Biochemist: The target is hydroxymyristoyl-ACP dehydratase from Streptosporangiaceae: MTALTATVLLDPDEPVLAGHYPGFPVFPGVRVVELADQTVRASAADLELAEIVSARFLRPVLPGDLITVEATLRGGDCTAVVTTDRGETARLRLRYREIGKGGNP

The starting binder is this nanobody, with both chains numbered sequentially: EVQLVESGGGLVQPGGSLRLSCAASGFTISNYVMSWVRQAPGKGLEWIGRIRANRSLAYNPSLKSLVTISRDNSKNTLYLQMNSLRAEDTATYYCARWIPIPGLNFLIVDIWGQGTTVTVSS

The two are predicted to dock like this:
């Protein structure tokens, strides 16, 4: 069992926000999944995401939010909880697999 | 060794002002995105603002009128000026160095300071 954490900034100047909801920029939930995956893979570079088992999006992420990702990896099974100052934002269940072993001497 | 050390915290009355400092060692502060973050008791982390290597500033919209971030490259030091302080600004204030996440348009903290505590109380 491996516990992983990351703290990430949603910069107000992030281009993905500028054109979606003028006056009401919101961060897409799919980008939250990408963030959680990168958090896991930054610490477990020999793994790749095989499946998004479930994703619950409880609250929006807003410009200037700090996003805390807390992931627990057990074998290939990962639970990631994503929070901001306003509380739990998302809860994800992800499945990982090993990248093939044939490439490195 | 890479290190960030905050100072300047303390007790301040409502309506007062305070300037926090963050001295960096082991790296050149002007080559990185630097940010201030705070955590009020029992609350999550709240981003205050950041300064890019080119001095471009962005602030948390809820705090923009109350705070100013600056950087003195000759002292390798980041500053946070806070004005018109309120009880809700009571928090531990952290300086942080940020790097891009490969493949994504996010910044991730790679180095935290130890924090300096600000208490706003009448």
């Amino acid at each position: 069992m491996t516990a992983l954490t990351a703290t990430v900034l949603l910069d107000p100047d992030e281009p993905v926000l500028a054109g979606h909801y003028p006056g009401f920029p919101v961060f897409p939930g799919v980008r939250v999944v990408e963030l959680a995956d990168q958090t896991v893979r930054a610490s477990a570079a020999d793994l790749e995401l095989a499946e998004i088992v479930s994703a619950r999006f409880l609250r929006p992420v807003l410009p200037g939010d700090l996003i805390t990702v807390e992931a627990t990896l057990r074998g290939g099974d990962c639970t990631a909880v994503v929070t901001t100052d306003r509380g739990e934002t998302a809860r994800l269940r992800l499945r990982y697999r090993e990248i093939g072993k044939g490439g490195n001497p | 060794e890479v290190q960030l050390v905050e100072s300047g915290g303390g007790l301040v009355q409502p309506g007062g002002s305070l300037r926090l400092s963050c001295a960096a060692s082991g790296f050149t502060i002007s080559n990185y995105v630097m940010s201030w973050v705070r955590q009020a008791p029992g609350k999550g982390l709240e981003w205050i603002g950041r300064i890019r290597a080119n001095r471009s500033l962005a602030y948390n919209p809820s705090l923009k009128s109350l705070v100013t971030i600056s950087r003195d490259n000759s002292k390798n030091t980041l500053y946070l000026q806070m004005n018109s302080l309120r009880a809700e600004d009571t928090a531990t204030y952290y300086c942080a160095r940020w790097i891009p996440i490969p493949g994504l348009n996010f910044l991730i903290v790679d180095i935290w300071g130890q924090g300096t505590t600000v208490t706003v109380s009448s």

Structural biologist: All structures and binding changes here are computed rather than measured, reflecting how a model judges each variant's interface.

Biochemist: What do R52H in the binder's CDR2 and N105Y in its CDR3 do together?

Structural biologist: The variant is predicted to bind more weakly. R52 originally forms a salt bridge with target D11, while N105 only grazes target E14 and R31. A mostly neutral histidine would probably forfeit that bridge, but the model cannot place this variant reliably, and the substitutions' effects cannot be separated.

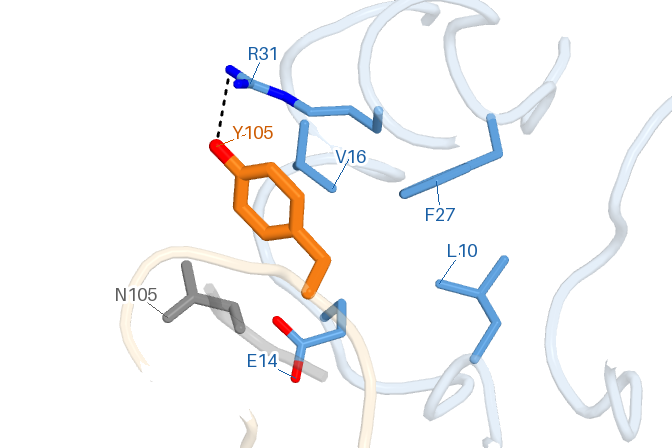
N105Y beside target E14, V16, F27 and R31, with the old side chain gray, the new one orange and target residues blue. Throughout, dashed lines are the polar contacts of just the one model drawn; only those that persist from model to model count as bonds in the text.

Biochemist: How about F106L in CDR3?

Structural biologist: Predicted binding is about the same, so the starting design stays. F106 rests against a hydrophobic patch formed by target V8, L10, L35 and I67. Leucine keeps V8 and L10 and trades the others for target F27, apparently an adequate nonpolar replacement.

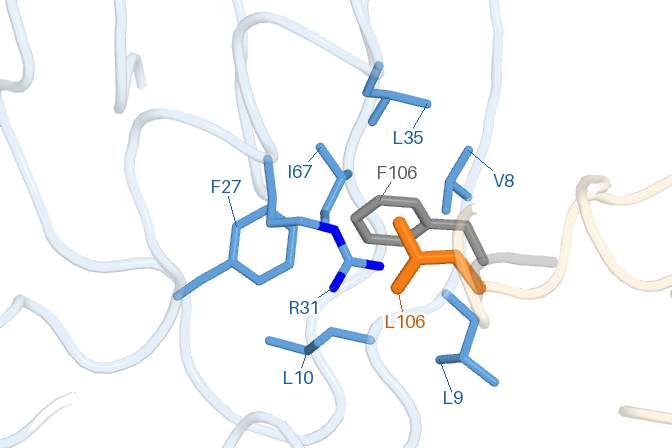
F106L among target V8, L10, F27, L35 and I67.

Biochemist: And its neighbor, with N105H?

Structural biologist: The variant is about as likely to bind, by the model, and is not kept. Where asparagine made little contact, histidine hydrogen-bonds to target E14 and lies against E14 and V16. Extra contacts do not necessarily bring an advantage.

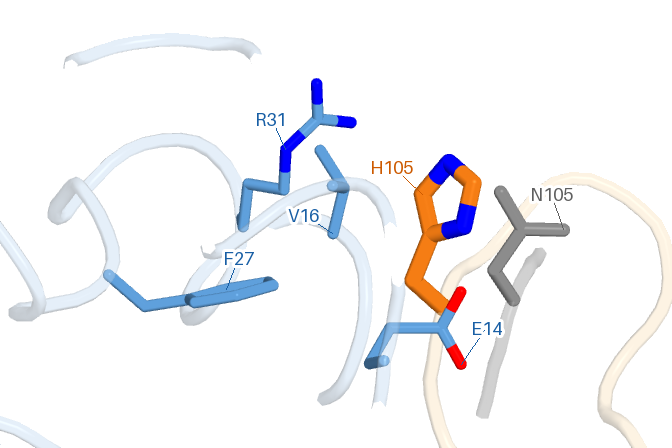
N105H near target E14, V16, F27 and R31.

Biochemist: What happens with F106Y?

Structural biologist: It gives a poorer predicted binder. Tyrosine adds a hydroxyl to a ring that sits among nonpolar target side chains, and burying that polar group may be costly. This is only an inference, since the variant has no dependable modelled position.

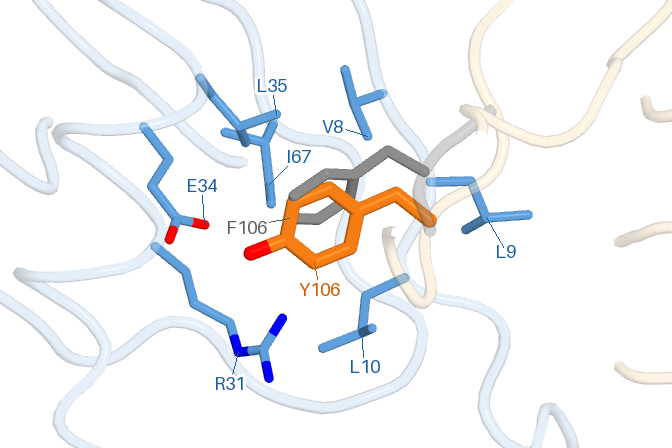
F106Y with target V8, L10, L35 and I67.

Biochemist: What about R50K in CDR2?

Structural biologist: By the model, this variant is far less likely to bind. R50 forms salt bridges with both D11 and D13 in a target loop. Lysine keeps the charge but lacks arginine's broad, forked tip, which may be needed to engage both acids. The new contacts are too uncertain to confirm that.

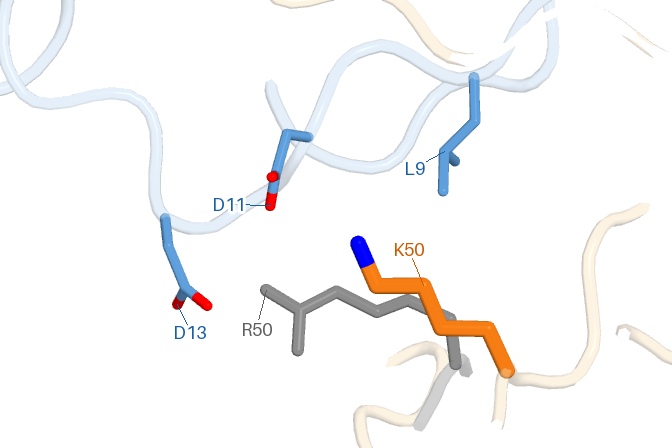
R50K beside target L9, D11 and D13.

Biochemist: How does W98A in CDR3 fare?

Structural biologist: It leaves predicted binding essentially unchanged and is not carried forward. Tryptophan covers target T7, V8, L9 and L66, whereas alanine makes no consistent contact. The large ring seems to contribute less than its footprint suggests.

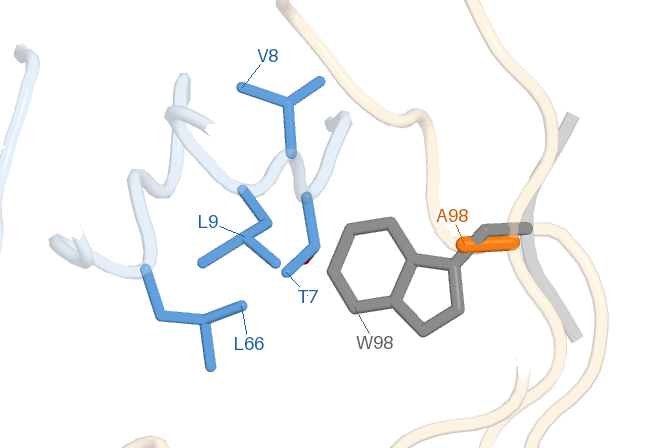
W98A facing target T7, V8, L9 and L66.

Biochemist: And L107W, in the same loop?

Structural biologist: That variant is predicted to bind much more weakly. L107 lies against target L9, and their backbones share a hydrogen bond. A bulky tryptophan might disrupt this pairing with the target strand, although the model settles on no clear arrangement for it.

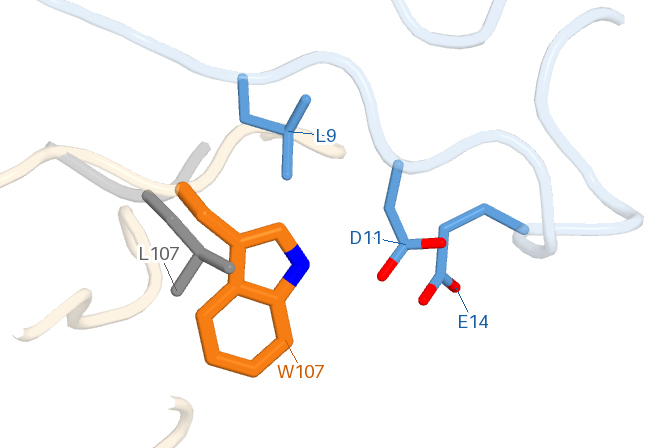
L107W near target L9, D11 and E14.

Biochemist: What comes of combining A58G in CDR2 with W98L?

Structural biologist: The pair makes a better predicted binder and becomes the best design so far. A58 touched target P12, while glycine merely brushes target D13. At binder position 98, leucine retains only target L9 from tryptophan's partners. Reduced contact does not explain the gain; less crowding might, but neither substitution can be credited alone.

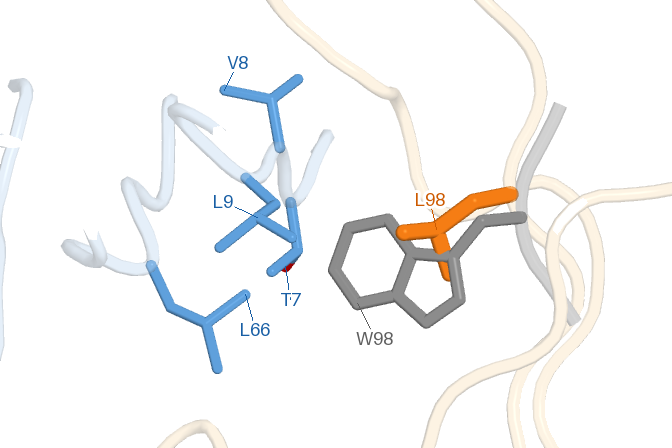
W98L alongside target T7, V8, L9 and L66.

Biochemist: On that background, what does I108L in CDR3 do?

Structural biologist: The variant is predicted to bind far more tightly, and L108 is carried forward. Both isomers contact target V8. Elsewhere, binder N105 gains packing against target E14 and V16 and a hydrogen bond to target R31, while binder R52 loses a salt bridge to target E14. Leucine branches farther from the backbone, which may let CDR3 settle more favorably.

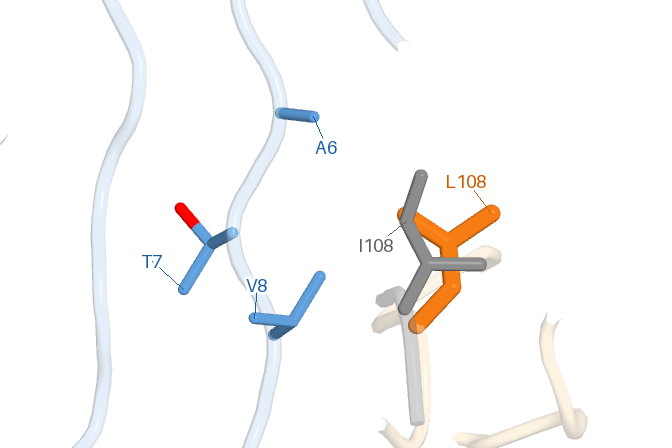
I108L beside target A6, T7 and V8.

Biochemist: What about G58T together with L108I?

Structural biologist: This is a poorer predicted binder than the best design so far. Threonine gains on glycine by contacting target P12 and hydrogen-bonding to D13, and isoleucine still meets target V8. However, binder N105 loses its contacts with target V16 and R31. That fits a preference for leucine at 108, though threonine may also contribute.

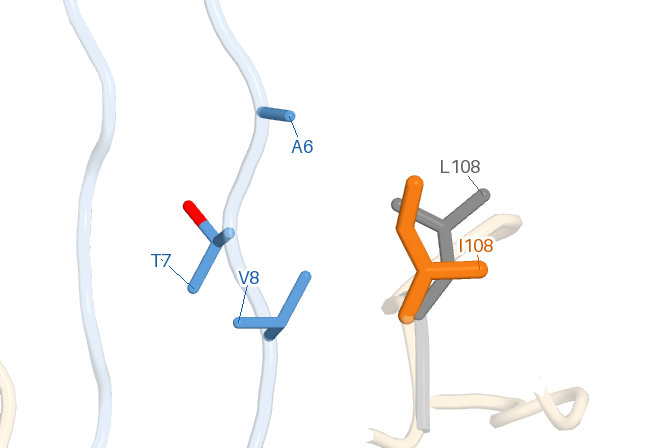
L108I next to target A6, T7 and V8.

Biochemist: How does L57R in CDR2 compare?

Structural biologist: The model rates it about equally likely to bind, so leucine stays. Either side chain only skims target D13, and the added positive charge forms no salt bridge. Binder N105 loses contacts with target E14 and R31 without evident cost.

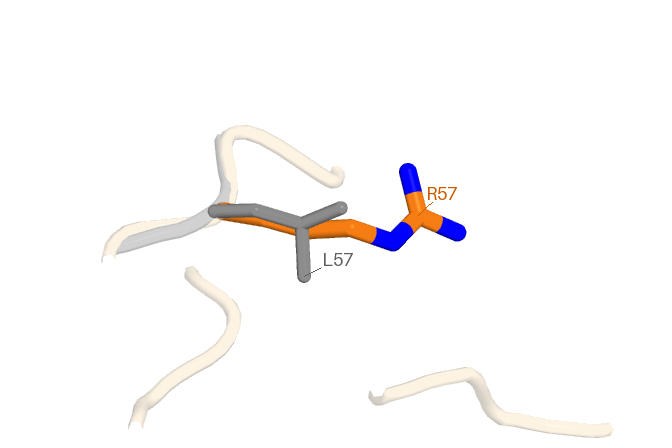
L57R, with no target residue close enough to be drawn.

Biochemist: And R50N paired with L104F in CDR3?

Structural biologist: Predicted binding is far weaker. Neutral N50 gives up the salt bridges to target D11 and D13 and scarcely reaches L9. L104 leaned on E34 in a target helix, whereas phenylalanine only grazes target E14 and L17. Other contacts shift too, including a new backbone hydrogen bond from binder N105 to target D11. Given R50K, losing arginine is a plausible cause, but L104F is not isolated.

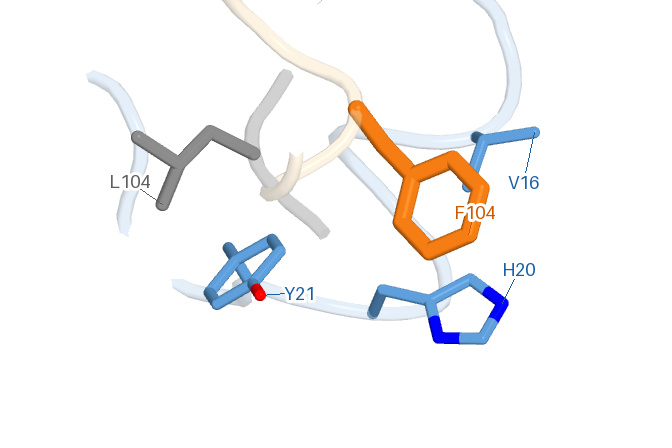
L104F near target V16, H20 and Y21, with the old binder laid onto the new pose.

Biochemist: What does G58F do?

Structural biologist: It makes the design less likely to bind, by the model. Glycine's faint contact with target D13 gives way to a ring against target P12, and binder L45 gains contact with target L66. These contacts do not explain the decline, though bulk may be awkward beside this target loop.

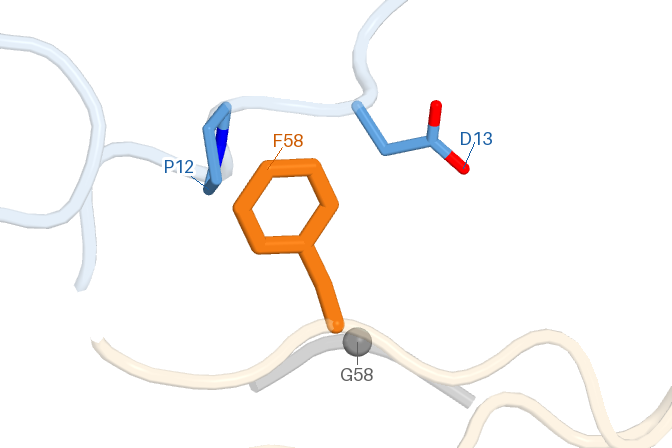
G58F beside target P12 and D13.

Biochemist: How does F106Y fare in the best design so far?

Structural biologist: Here too it is predicted to bind more weakly. Tyrosine keeps target V8, F27, L35 and I67 and hydrogen-bonds to the backbone of target R31, but loses L10. Binder N105 also lets go of target V16 and R31. The new hydrogen bond may not repay the cost of accommodating a hydroxyl.

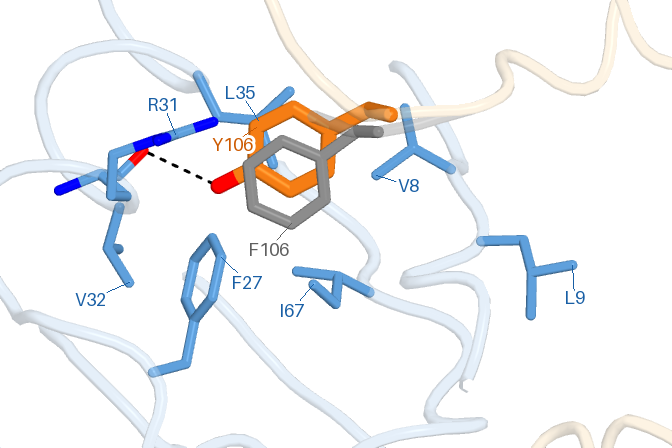
F106Y among target V8, F27, R31, L35 and I67.

Biochemist: What about R52K with F106I?

Structural biologist: Together they yield a poorer predicted binder. Arginine's salt bridge to target D11 dwindles to a marginal contact with lysine. Isoleucine holds target V8, F27 and L35 but misses L10 and I67, and binder N105 loses its hydrogen bond to target R31. Either substitution, or both, could be responsible.

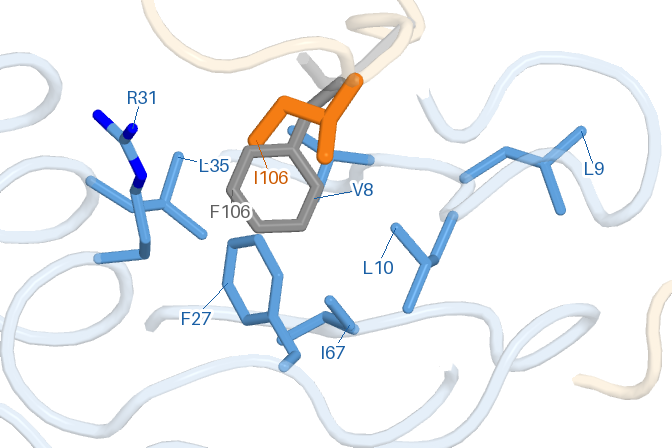
F106I with target V8, L10, F27, L35 and I67.

Biochemist: And L57I combined with I101T in CDR3?

Structural biologist: Predicted binding hardly moves, and neither is kept. Binder position 57 loses its slight touch on target D13. I101 rested against target Q38, while threonine only brushes Q38 and V8. Both binder positions appear peripheral.

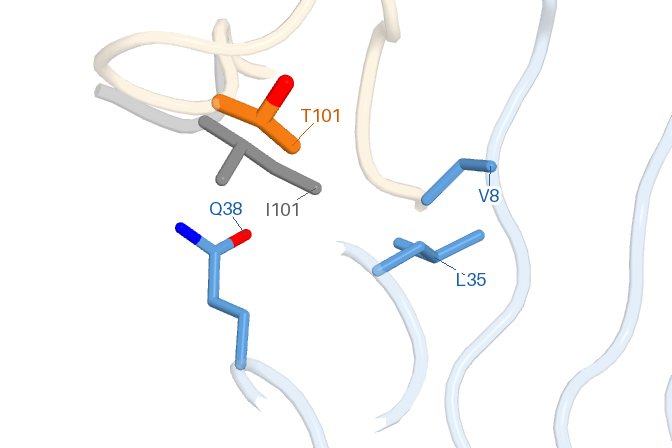
I101T near target V8, L35 and Q38.

Biochemist: What does N105Y do by itself?

Structural biologist: It is about as good a predicted binder, so the best design so far stands. Asparagine contacts target E14 and V16 and hydrogen-bonds to R31; tyrosine instead lies against target V16, F27 and R31. Aromatic packing seems to roughly balance the lost polar interaction.

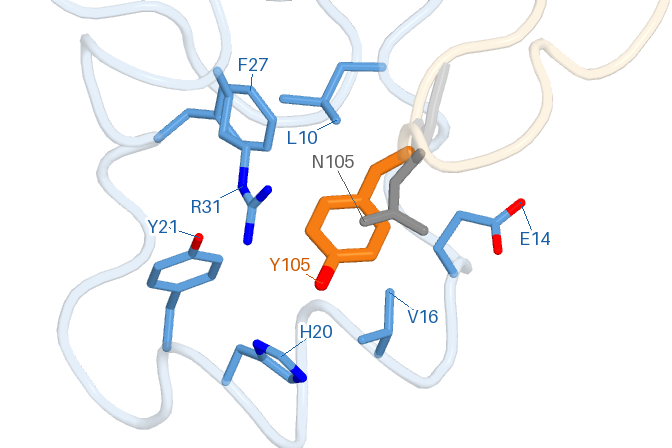
N105Y amid target E14, V16, F27 and R31.

Biochemist: And N105P?

Structural biologist: This variant is more likely to bind, by the model, and proline is kept. It gives up the hydrogen bond to target R31, retains E14 and V16, and adds F27. Tyrosine also reaches F27 without a gain, so proline's advantage may lie in restricting the CDR3 backbone to a suitable shape.

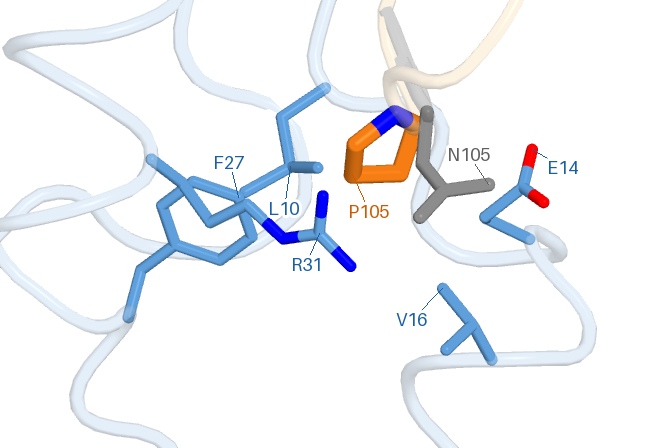
N105P beside target E14, V16, F27 and R31.

Biochemist: Which design ranks highest overall?

Structural biologist: The one carrying A58G, W98L, N105P and I108L, a far better predicted binder than the start, with a confidently modelled interface: EVQLVESGGGLVQPGGSLRLSCAASGFTISNYVMSWVRQAPGKGLEWIGRIRANRSLGYNPSLKSLVTISRDNSKNTLYLQMNSLRAEDTATYYCARLIPIPGLPFLLVDIWGQGTTVTVSS

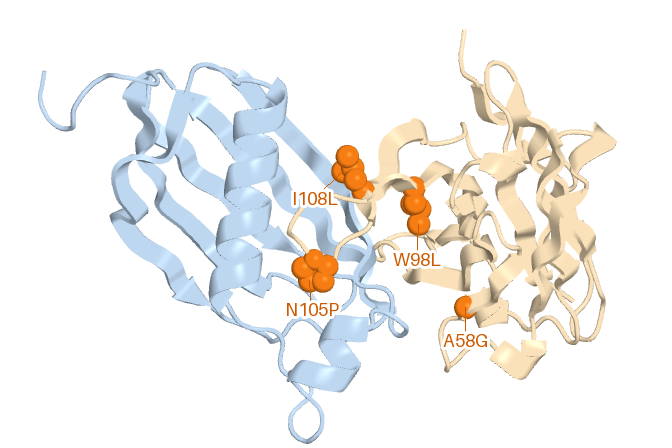
The whole final complex, with the target pale blue, the binder pale orange and side chains that differ from the start as orange spheres.

Biochemist: What does this target want from a binder?

Structural biologist: The predictions favor a CDR3 that pairs with a target strand, through backbone hydrogen bonds from binder L107 to target L9 and from binder V109 to target T7. Around that pairing, they favor leucine at binder position 108, proline at 105 and a nonpolar side chain at 106, where phenylalanine serves and leucine is tolerated in the starting design.

The target's acidic D11 and D13 are best met by arginine at binder position 50, and probably at 52. Glycine at 58 and leucine at 98 are favored as a pair, while 57 and 101 look permissive. The binder's framework residues V37, W47 and W112 add packing, though no variant tests them.

The predictions argue against replacing binder R50, even with lysine, adding a hydroxyl at 106, or placing a large aromatic side chain at 58 or 107.